Side-chain preferences of a nanobody designed against a Nitrosopumilales four-helix bundle protein

The target is a four-helix bundle protein from Nitrosopumilales, and the sequence used may represent one domain of it. The site is a largely helical surface that mixes nonpolar, polar and charged side chains.

Target sequence: MTVTKIAKLPVFLNKIIDDITVIALSSQMLELRFKKSLDDETKVYFQQIRNRCNVISKNIYENADKFPSRH

Starting nanobody: QVQLVESGGGLVQAGGSLRLSCAASGFIFGITTMAWFRRAPGKEREFVAAIYLRYGIPFYTDSVKGRFTISRDHAKNTVSLQMNSLRPEDTAVYYCAAVRGARGLDSEDNYWGQGTRVTVSA

A model of the two together, with the target as the first chain:
């Protein structure tokens, strides 16, 4: 019998991807809205947010099928 | 392999409307967002609108809000841009882009179409 807990992990990862994607998109929209008034330090913070979201998303996609462990 | 095909461009008078479509084929994994960009002659490509495909959440640059509407077809792989109250400054080649994961909207890793020309005459 296949353990249903393993089958639920892909759904959980999809929810994380959704949240991270919305955070990254929202951050980029805020940056575009205020682009002319941003100082250099604030621009770096927006880029860090996007970079962190992209790294998390990339790690999830690259490792999703490796996540379930077996005993 | 993802292929994007834009359609719906053309010549229109100011105040008119056009509807652009972007059909995605061959896509399988990781595309979260579809976006429209445009490039006017002698200018850099600029963001116009994006839609988060799973929930249909739209995003717009300020200059097109209230005039342009991005939407998705129920088929999931087709995205449209309804452009109303067109102005001569909207004249550009419009590009469709498909974004993987949480990448930047204008990332070099995105999938890009070849573009469709929109000309708005005064």
């Amino acid at each position: 019998m296949t353990v249903t807990k393993i089958a639920k992990l892909p759904v959980f990862l999809n929810k994380i991807i959704d949240d991270i994607t919305v955070i990254a998109l929202s951050s980029q929209m805020l940056e575009l809205r205020f682009k002319k008034s941003l100082d250099d330090e604030t621009k770096v913070y927006f880029q860090q947010i996007r970079n962190r979201c992209n790294v998390i998303s990339k790690n999830i996609y690259e490792n999703a099928d490796k996540f379930p462990s077996r005993h | 392999q993802v292929q994007l095909v834009e359609s719906g461009g053309g010549l229109v008078q100011a105040g008119g409307s056009l509807r652009l479509s972007c059909a995605a084929s061959g896509f399988i994994f990781g595309i979260t967002t579809m976006a429209w960009f445009r490039r006017a002659p002698g200018k850099e490509r600029e963001f116009v609108a994006a839609i988060y495909l799973r929930y249909g959440i739209p995003f717009y640059t300020d200059s097109v809000k209230g005039r342009f509407t991005i939407s998705r077809d129920h088929a999931k792989n087709t995205v449209s841009l309804q452009m109303n109250s067109l102005r001569p400054e909207d004249t550009a080649v419009y590009y469709c882009a498909a974004v993987r994961g949480a990448r930047g909207l204008d990332s070099e890793d995105n999938y890009w179409g070849q573009g469709t020309r929109v000309t708005v005459s005064a």

Residues are numbered sequentially along each chain, without an antibody numbering scheme. Each variant is made from and compared with the best design so far, called the parent sequence. All structures and binding effects are computed estimates that await experimental confirmation.

(1) With Gly101Pro in CDR3, the binder is predicted to grip the target about as tightly as the parent sequence does, and the swap is not kept. Proline restricts a backbone that glycine leaves flexible, but neither design has a reliable modelled position on the target, so contacts cannot be compared.

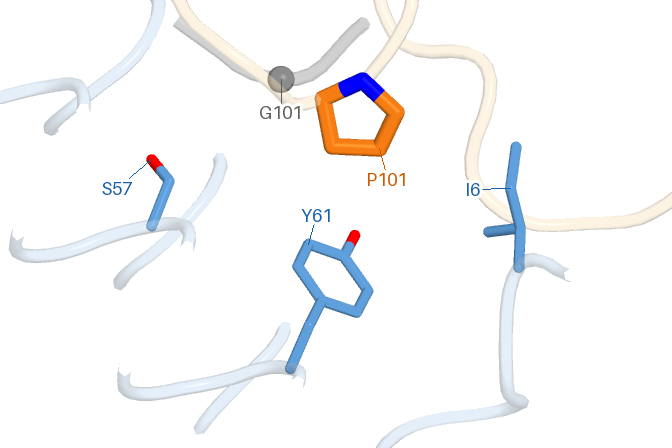
Gly101Pro with target Ile6, Ser57 and Tyr61; close-ups show the old side chain in gray, the new in orange and target residues in blue. The close-ups each come from a single predicted structure, whose polar contacts are dashed; the text follows the consensus of the predictions, so the two can differ.

(2) Gly30Leu in CDR1 leaves the predicted association essentially unaltered, and Gly30 stays. The swap adds a branched, nonpolar side chain, yet the binding geometry remains uncertain.

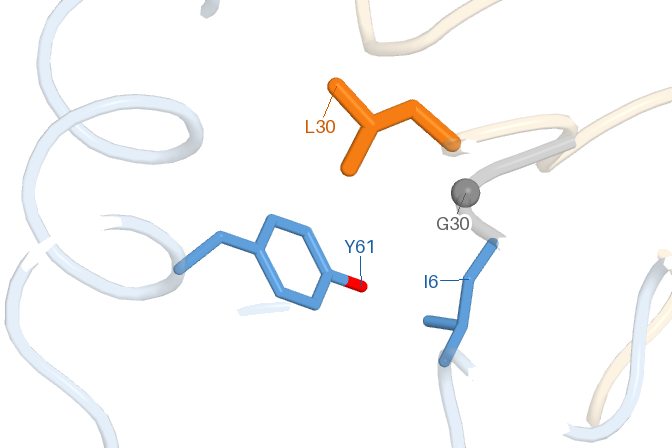
Gly30Leu with target Ile6 and Tyr61.

(3) Phe29Trp + Gly30Tyr + Leu105Ser is computed to be affinity-reducing and is set aside. CDR1 gains aromatic bulk while CDR3 loses a nonpolar side chain. Without a dependable model of the complex, no contact or single swap can be blamed.

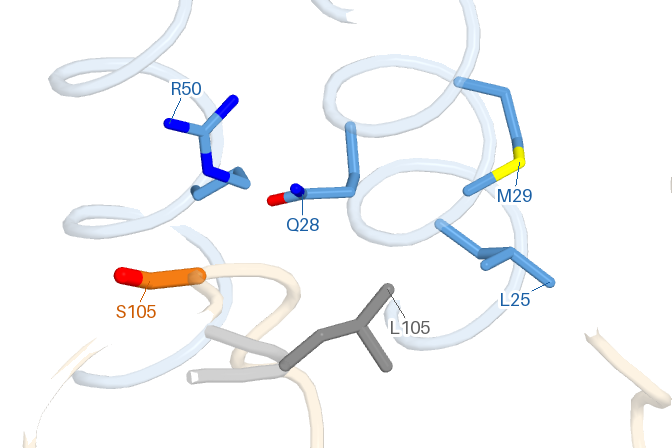
Leu105Ser with target Leu25, Gln28, Met29 and Arg50.

(4) Once Leu105His is made in CDR3, the binder is expected to hold the target more loosely, so leucine remains. Its placement is still unresolved, although this result and the preceding one are compatible with a preference for a nonpolar residue at 105.

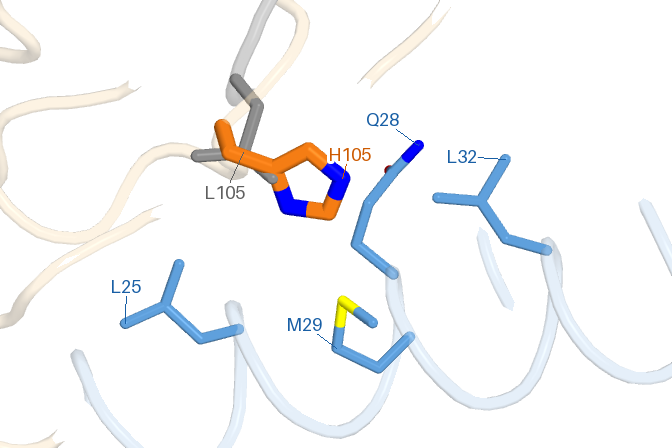
Leu105His with target Leu25, Gln28, Met29 and Leu32.

(5) Asp106Ser in CDR3 makes little difference to the modelled association and is not adopted. Removing this negative charge does not settle the binder into a defined position.

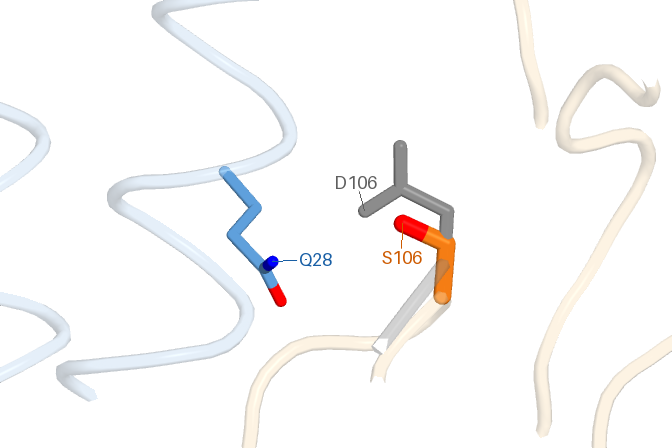
Asp106Ser with target Gln28.

(6) Tyr52Asn in CDR2 is predicted to be strongly affinity-enhancing, and the variant becomes the parent sequence. The binder now takes up a credible pose, in which Asn52 hydrogen-bonds to target Asp18 and rests against target Val22. Tyrosine may be too bulky to let the loop approach this helix, whereas the compact amide fits and can donate a hydrogen bond.

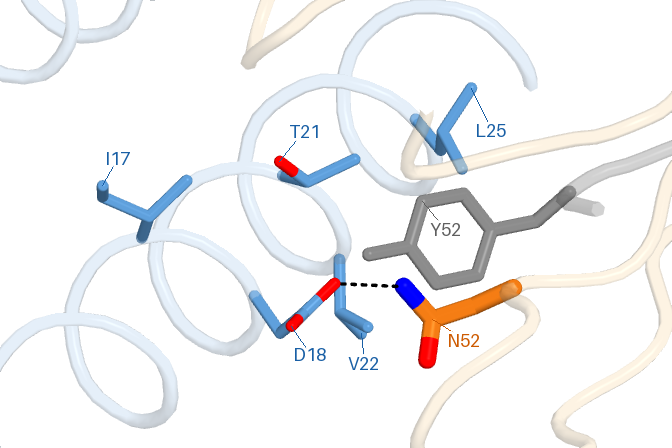
Tyr52Asn with target Asp18, Thr21, Val22 and Leu25.

(7) Arg54Leu in CDR2 loosens the predicted grip, and arginine is retained. Arg54 lies against target Asn14, Lys15 and Asp18, while leucine reaches only Lys15 and Asp18. Binder Thr33 gains contact with target Leu25, but Asn52 loses its hydrogen bond to Asp18. That loss, together with the removal of a positive charge beside the aspartate, may account for the decline.

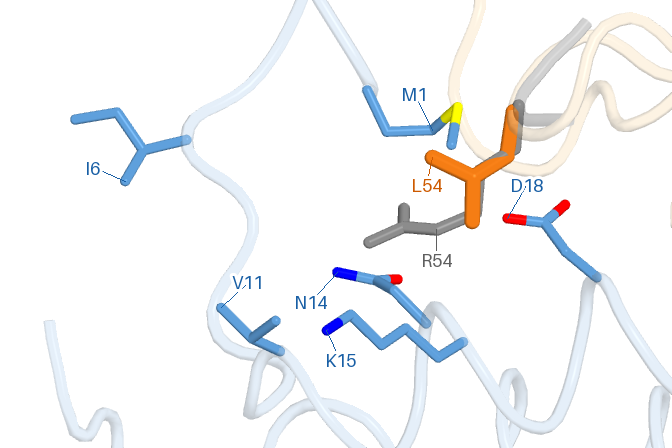
Arg54Leu with target Asn14, Lys15 and Asp18.

(8) Relative to the parent sequence, Met34Phe in CDR1 weakens the computed association and is discarded. Neither residue makes a persistent contact with the target, so the contacts offer no explanation. The rigid ring might disturb packing within the nanobody.

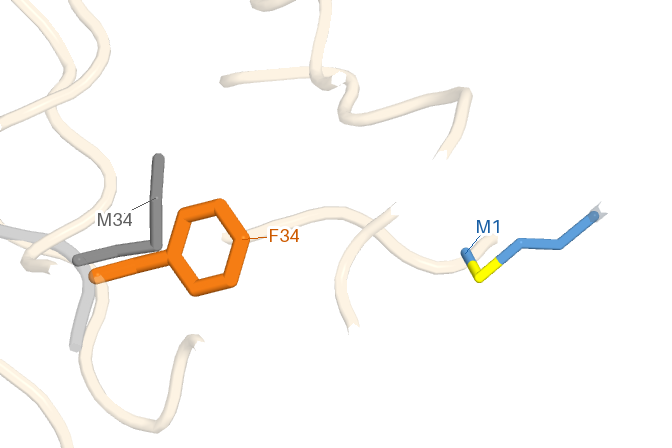
Met34Phe with target Met1.

(9) Arg54Lys in CDR2 is modelled as strongly affinity-reducing and is rejected. Where arginine meets target Asn14, Lys15 and Asp18, the lysine variant has no well-defined binding mode. Positive charge alone is evidently insufficient, and in this background the flat guanidinium group may supply a fit that lysine cannot.

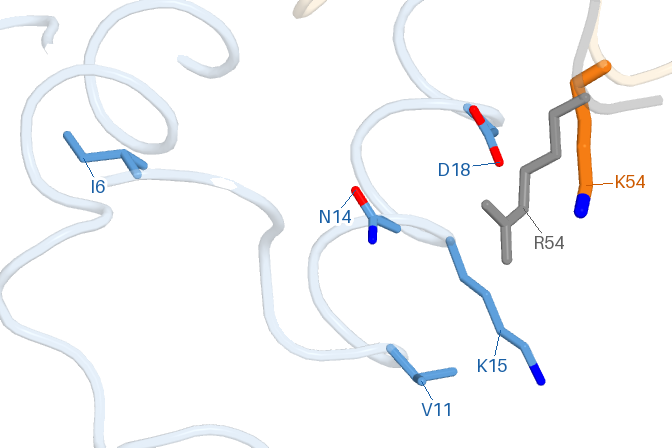
Arg54Lys with target Asn14, Lys15 and Asp18.

(10) With Phe27Val + Phe59Tyr + Asp106Asn, the binder is predicted to grip more loosely, and the parent sequence stands. In CDR2, Tyr59 preserves the ring's contacts with target Leu25, Ser26 and Met29 and adds a hydrogen bond to Ser26. Position 27 in CDR1 has no lasting target contact either way, and position 106 in CDR3 loses a marginal one with target Gln28. Binder Tyr55 gains target Val22, but the bond from Asn52 to target Asp18 disappears. A new hydrogen bond thus need not bring a net gain, though the responsible swap is unknown.

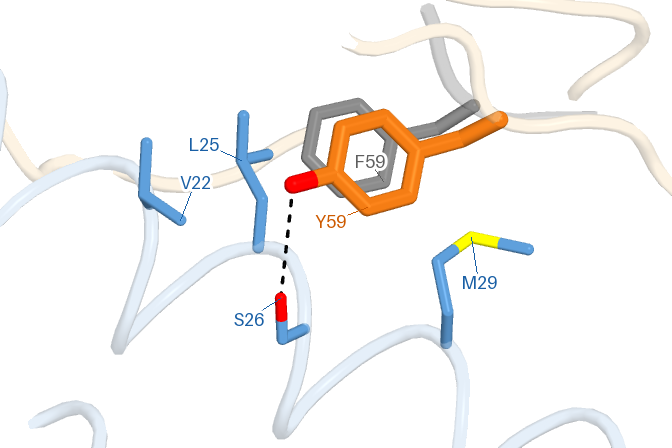
Phe59Tyr with target Val22, Leu25, Ser26 and Met29.

(11) Gly101Tyr in CDR3 does not appreciably alter the predicted association, so glycine stays. Its backbone hydrogen bond to target Thr21 gives way to ring packing against target Ser57, Lys58 and Tyr61, and binder Ala102 gains packing and a backbone hydrogen bond with target Asn54. Meanwhile binder Thr32, Asn52 and Arg54 lose contact with target Thr21, Val22 and Lys15, respectively. Gains on one helix appear to offset losses on the other.

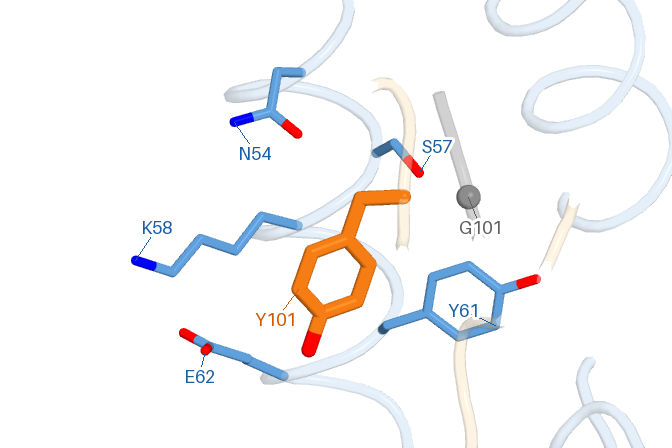
Gly101Tyr with target Asn54, Ser57, Lys58 and Tyr61.

(12) Gly30Leu, now in the Asn52 background, is computed to be affinity-reducing and is dropped. Glycine grazes target Tyr61, whereas leucine finds no stable partner, although binder Thr33 picks up target Leu25. The side chain may constrain CDR1 without providing any packing of its own.

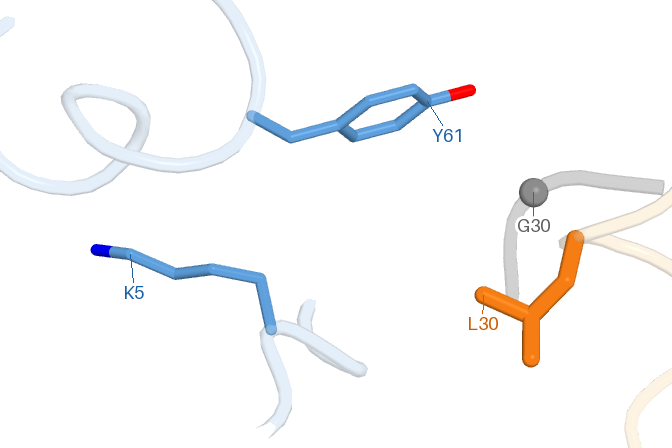
Gly30Leu with target Lys5 and Tyr61.

(13) Once Gly104Glu is made in CDR3, the binder is expected to grip more tightly, and this variant becomes the parent sequence. Glycine only brushes target Gln28, but glutamate extends to target Arg50, packing against it and forming a salt bridge. Binder Gly30 and Ala102 also gain backbone hydrogen bonds to target Tyr61 and Ser57, respectively. The charge pair plausibly anchors CDR3 and helps the neighbouring loop settle.

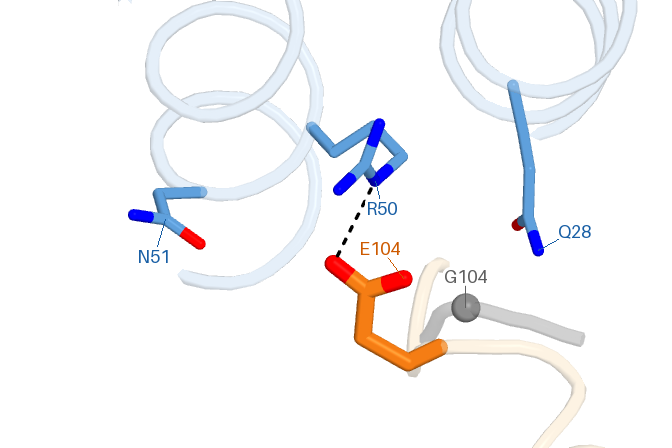
Gly104Glu with target Gln28, Arg50 and Asn51.

(14) Asn52Lys + Phe59Thr + Arg103Ser greatly weakens the modelled association and is not carried forward. In the parent sequence, Asn52 engages target Asp18 and Val22, Phe59 covers target Leu25, Ser26 and Met29, and Arg103 in CDR3 scarcely reaches target Asn54. The variant cannot be placed with confidence. Crowding at 52 and loss of the ring at 59 are both plausible causes, but their effects cannot be separated.

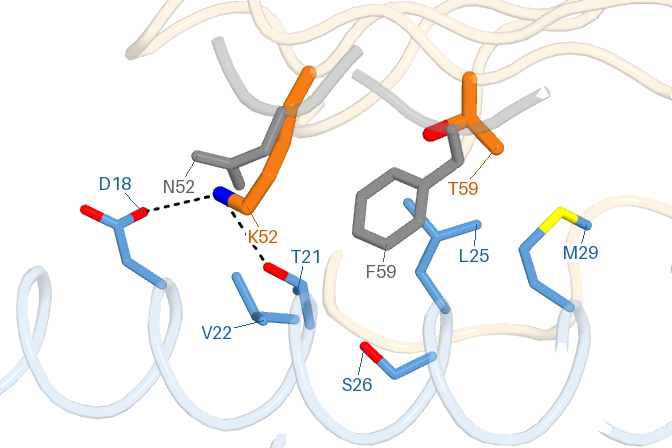
Asn52Lys + Phe59Thr with target Asp18, Val22, Leu25, Ser26 and Met29.

(15) Gly30Ser in CDR1 is predicted to be affinity-reducing, leaving the parent sequence unchanged. Serine packs against target Tyr61 in place of glycine's backbone hydrogen bond. Binder Phe29 also loses that tyrosine, and Ala102 loses target Thr21, suggesting that even a small side chain can disturb the loops in this background.

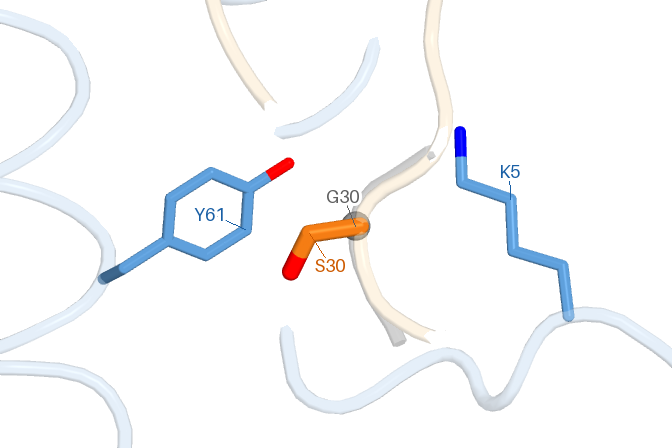
Gly30Ser with target Lys5 and Tyr61.

(16) With Phe29Trp + Tyr55Phe + Arg100Gly, the computed grip is far looser, and the variant is rejected. Beforehand, Phe29 in CDR1 and Arg100 in CDR3 both lean on target Tyr61, while Tyr55 in CDR2 contacts target Asp18 and Asp19 and hydrogen-bonds to the latter. Afterwards, no reliable complex emerges. Perturbing both regions together may be too disruptive, though no swap is isolated.

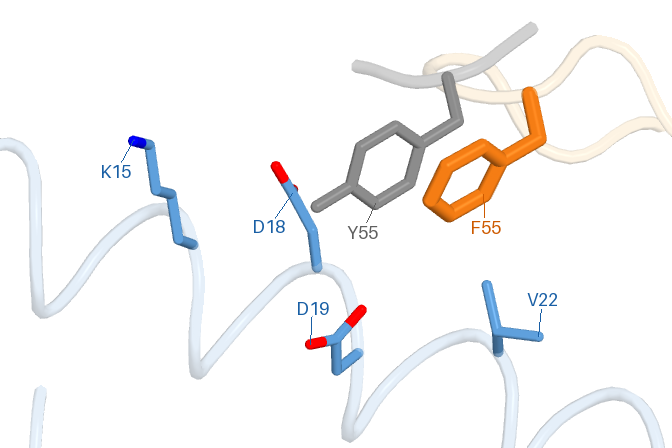
Tyr55Phe with target Lys15, Asp18, Asp19 and Val22.

(17) Asn52Pro + Leu53Val + Tyr55Phe, all in CDR2, leaves the predicted association about the same and is not kept. The binder shifts, and position 52 trades target Asp18 and Val22 for packing against Thr21 and Leu25. Position 53 loses a faint contact with target Val3, and Phe55, lacking the hydroxyl that bonds to Asp19, retains only Asp18. Binder Thr33, Ala102 and Leu105 gain interactions with target Leu25, Asn54 and Gln28, while binder Gly30, Arg54 and Ile57 lose interactions with target Tyr61, Lys15 and Val22. These exchanges seem to balance.

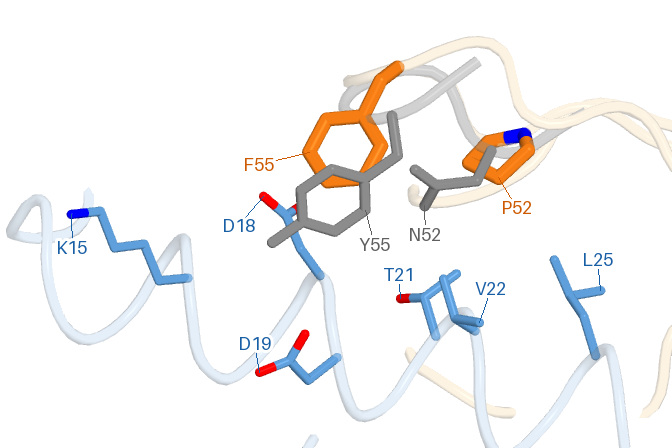
Asn52Pro + Tyr55Phe with target Asp18, Asp19, Thr21, Val22 and Leu25.

(18) Gly30Ser + Asn52His + Arg54Gly is modelled as affinity-enhancing, and all three swaps enter the parent sequence. Where asparagine reaches only target Asp18 and Val22, His52 packs against Asp18, Thr21, Val22 and Leu25 and hydrogen-bonds to Thr21 and the Asp18 backbone. Gly54 gives up arginine's packing and its salt bridge with Asp18, which it now merely skims, and Ser30 again replaces a backbone bond to target Tyr61 with packing. Binder Thr33 and Tyr55 gain target Leu25 and Val22, and Leu105 gains a backbone hydrogen bond to target Gln28. Conversely, Phe59 loses target Ser26, and Gly101 and Ala102 lose interactions with target Thr21. Histidine may fill the space better than asparagine, perhaps helped by a flexible Gly54, but only the combination can be credited.

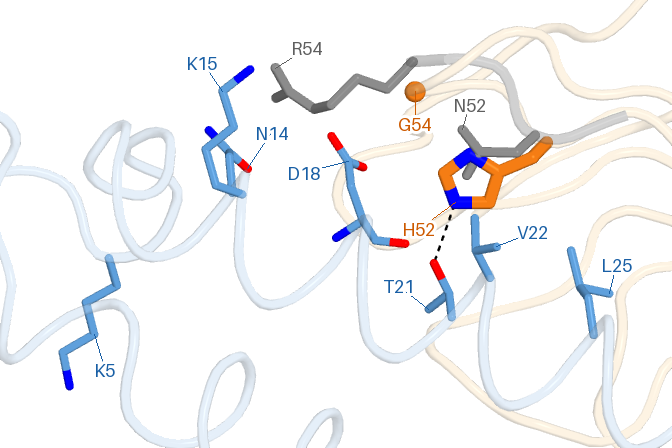
Asn52His + Arg54Gly with target Asn14, Lys15, Asp18, Thr21, Val22 and Leu25.

(19) Once Thr33Arg is made in CDR1, the binder is expected to hold the target more loosely, so threonine remains. Both residues touch target Leu25. Binder Leu105 and Asp106 gain interactions with target Gln28, but His52 loses target Leu25 and Ile57 loses target Val22. The long, charged side chain probably crowds this nonpolar patch.

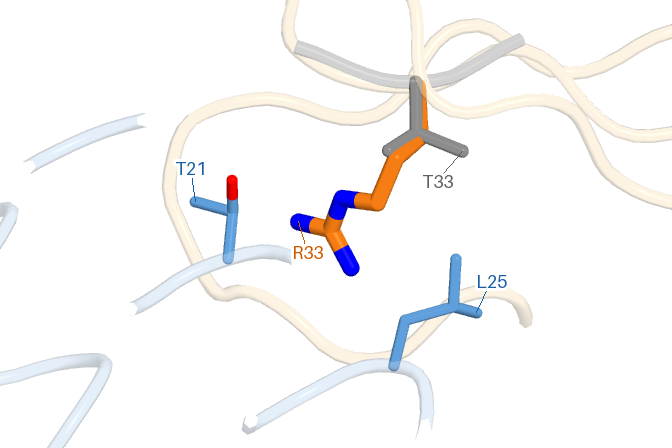
Thr33Arg with target Thr21 and Leu25.

The best design overall is variant 18, which differs from the start by Gly30Ser + Tyr52His + Arg54Gly + Gly104Glu. It is predicted to bind far better than the start, and its interface is modelled with moderate confidence.

Final nanobody: QVQLVESGGGLVQAGGSLRLSCAASGFIFSITTMAWFRRAPGKEREFVAAIHLGYGIPFYTDSVKGRFTISRDHAKNTVSLQMNSLRPEDTAVYYCAAVRGARELDSEDNYWGQGTRVTVSA

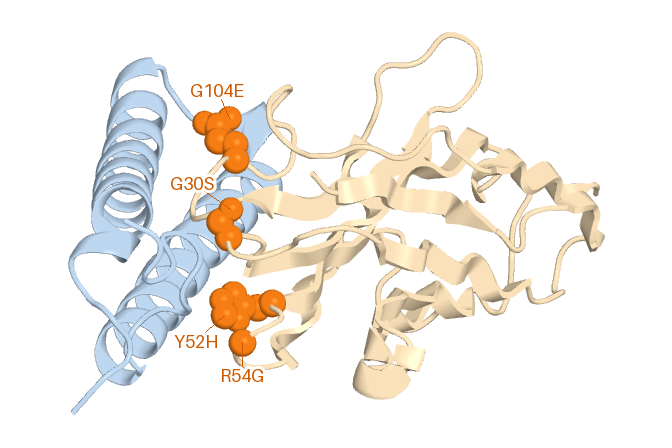
The final complex, with the target in pale blue, the binder in pale orange and side chains that differ from the start as orange spheres.

The predictions favor a binder that covers the target's Val22, Leu25, Met29 and Leu32 with nonpolar side chains, supplied here by Ile57, Phe59, Leu105 and framework Phe47, alongside a small Thr33. At binder position 52 they favor a compact hydrogen-bonding residue facing target Asp18: asparagine, or histidine in company with Ser30 and Gly54. Acidic residues suit the target's arginines. Glu104 pairing with target Arg50 is supported by a single swap, whereas framework Asp62 pairing with target Arg33 rests on the modelled structure alone. Aromatic residues complete the interface, with Phe29 against target Leu9 and Tyr61, and Tyr55 against target Asp18 and Asp19.

The predictions disfavor tyrosine at binder position 52, arginine at 33, phenylalanine at 34, histidine at 105 and, once the pose is defined, leucine at 30. Other preferences depend on context. Beside Asn52, arginine at 54 outperforms leucine and lysine, and glycine at 30 outperforms serine, so Ser30 and Gly54 are supported only as a set with His52.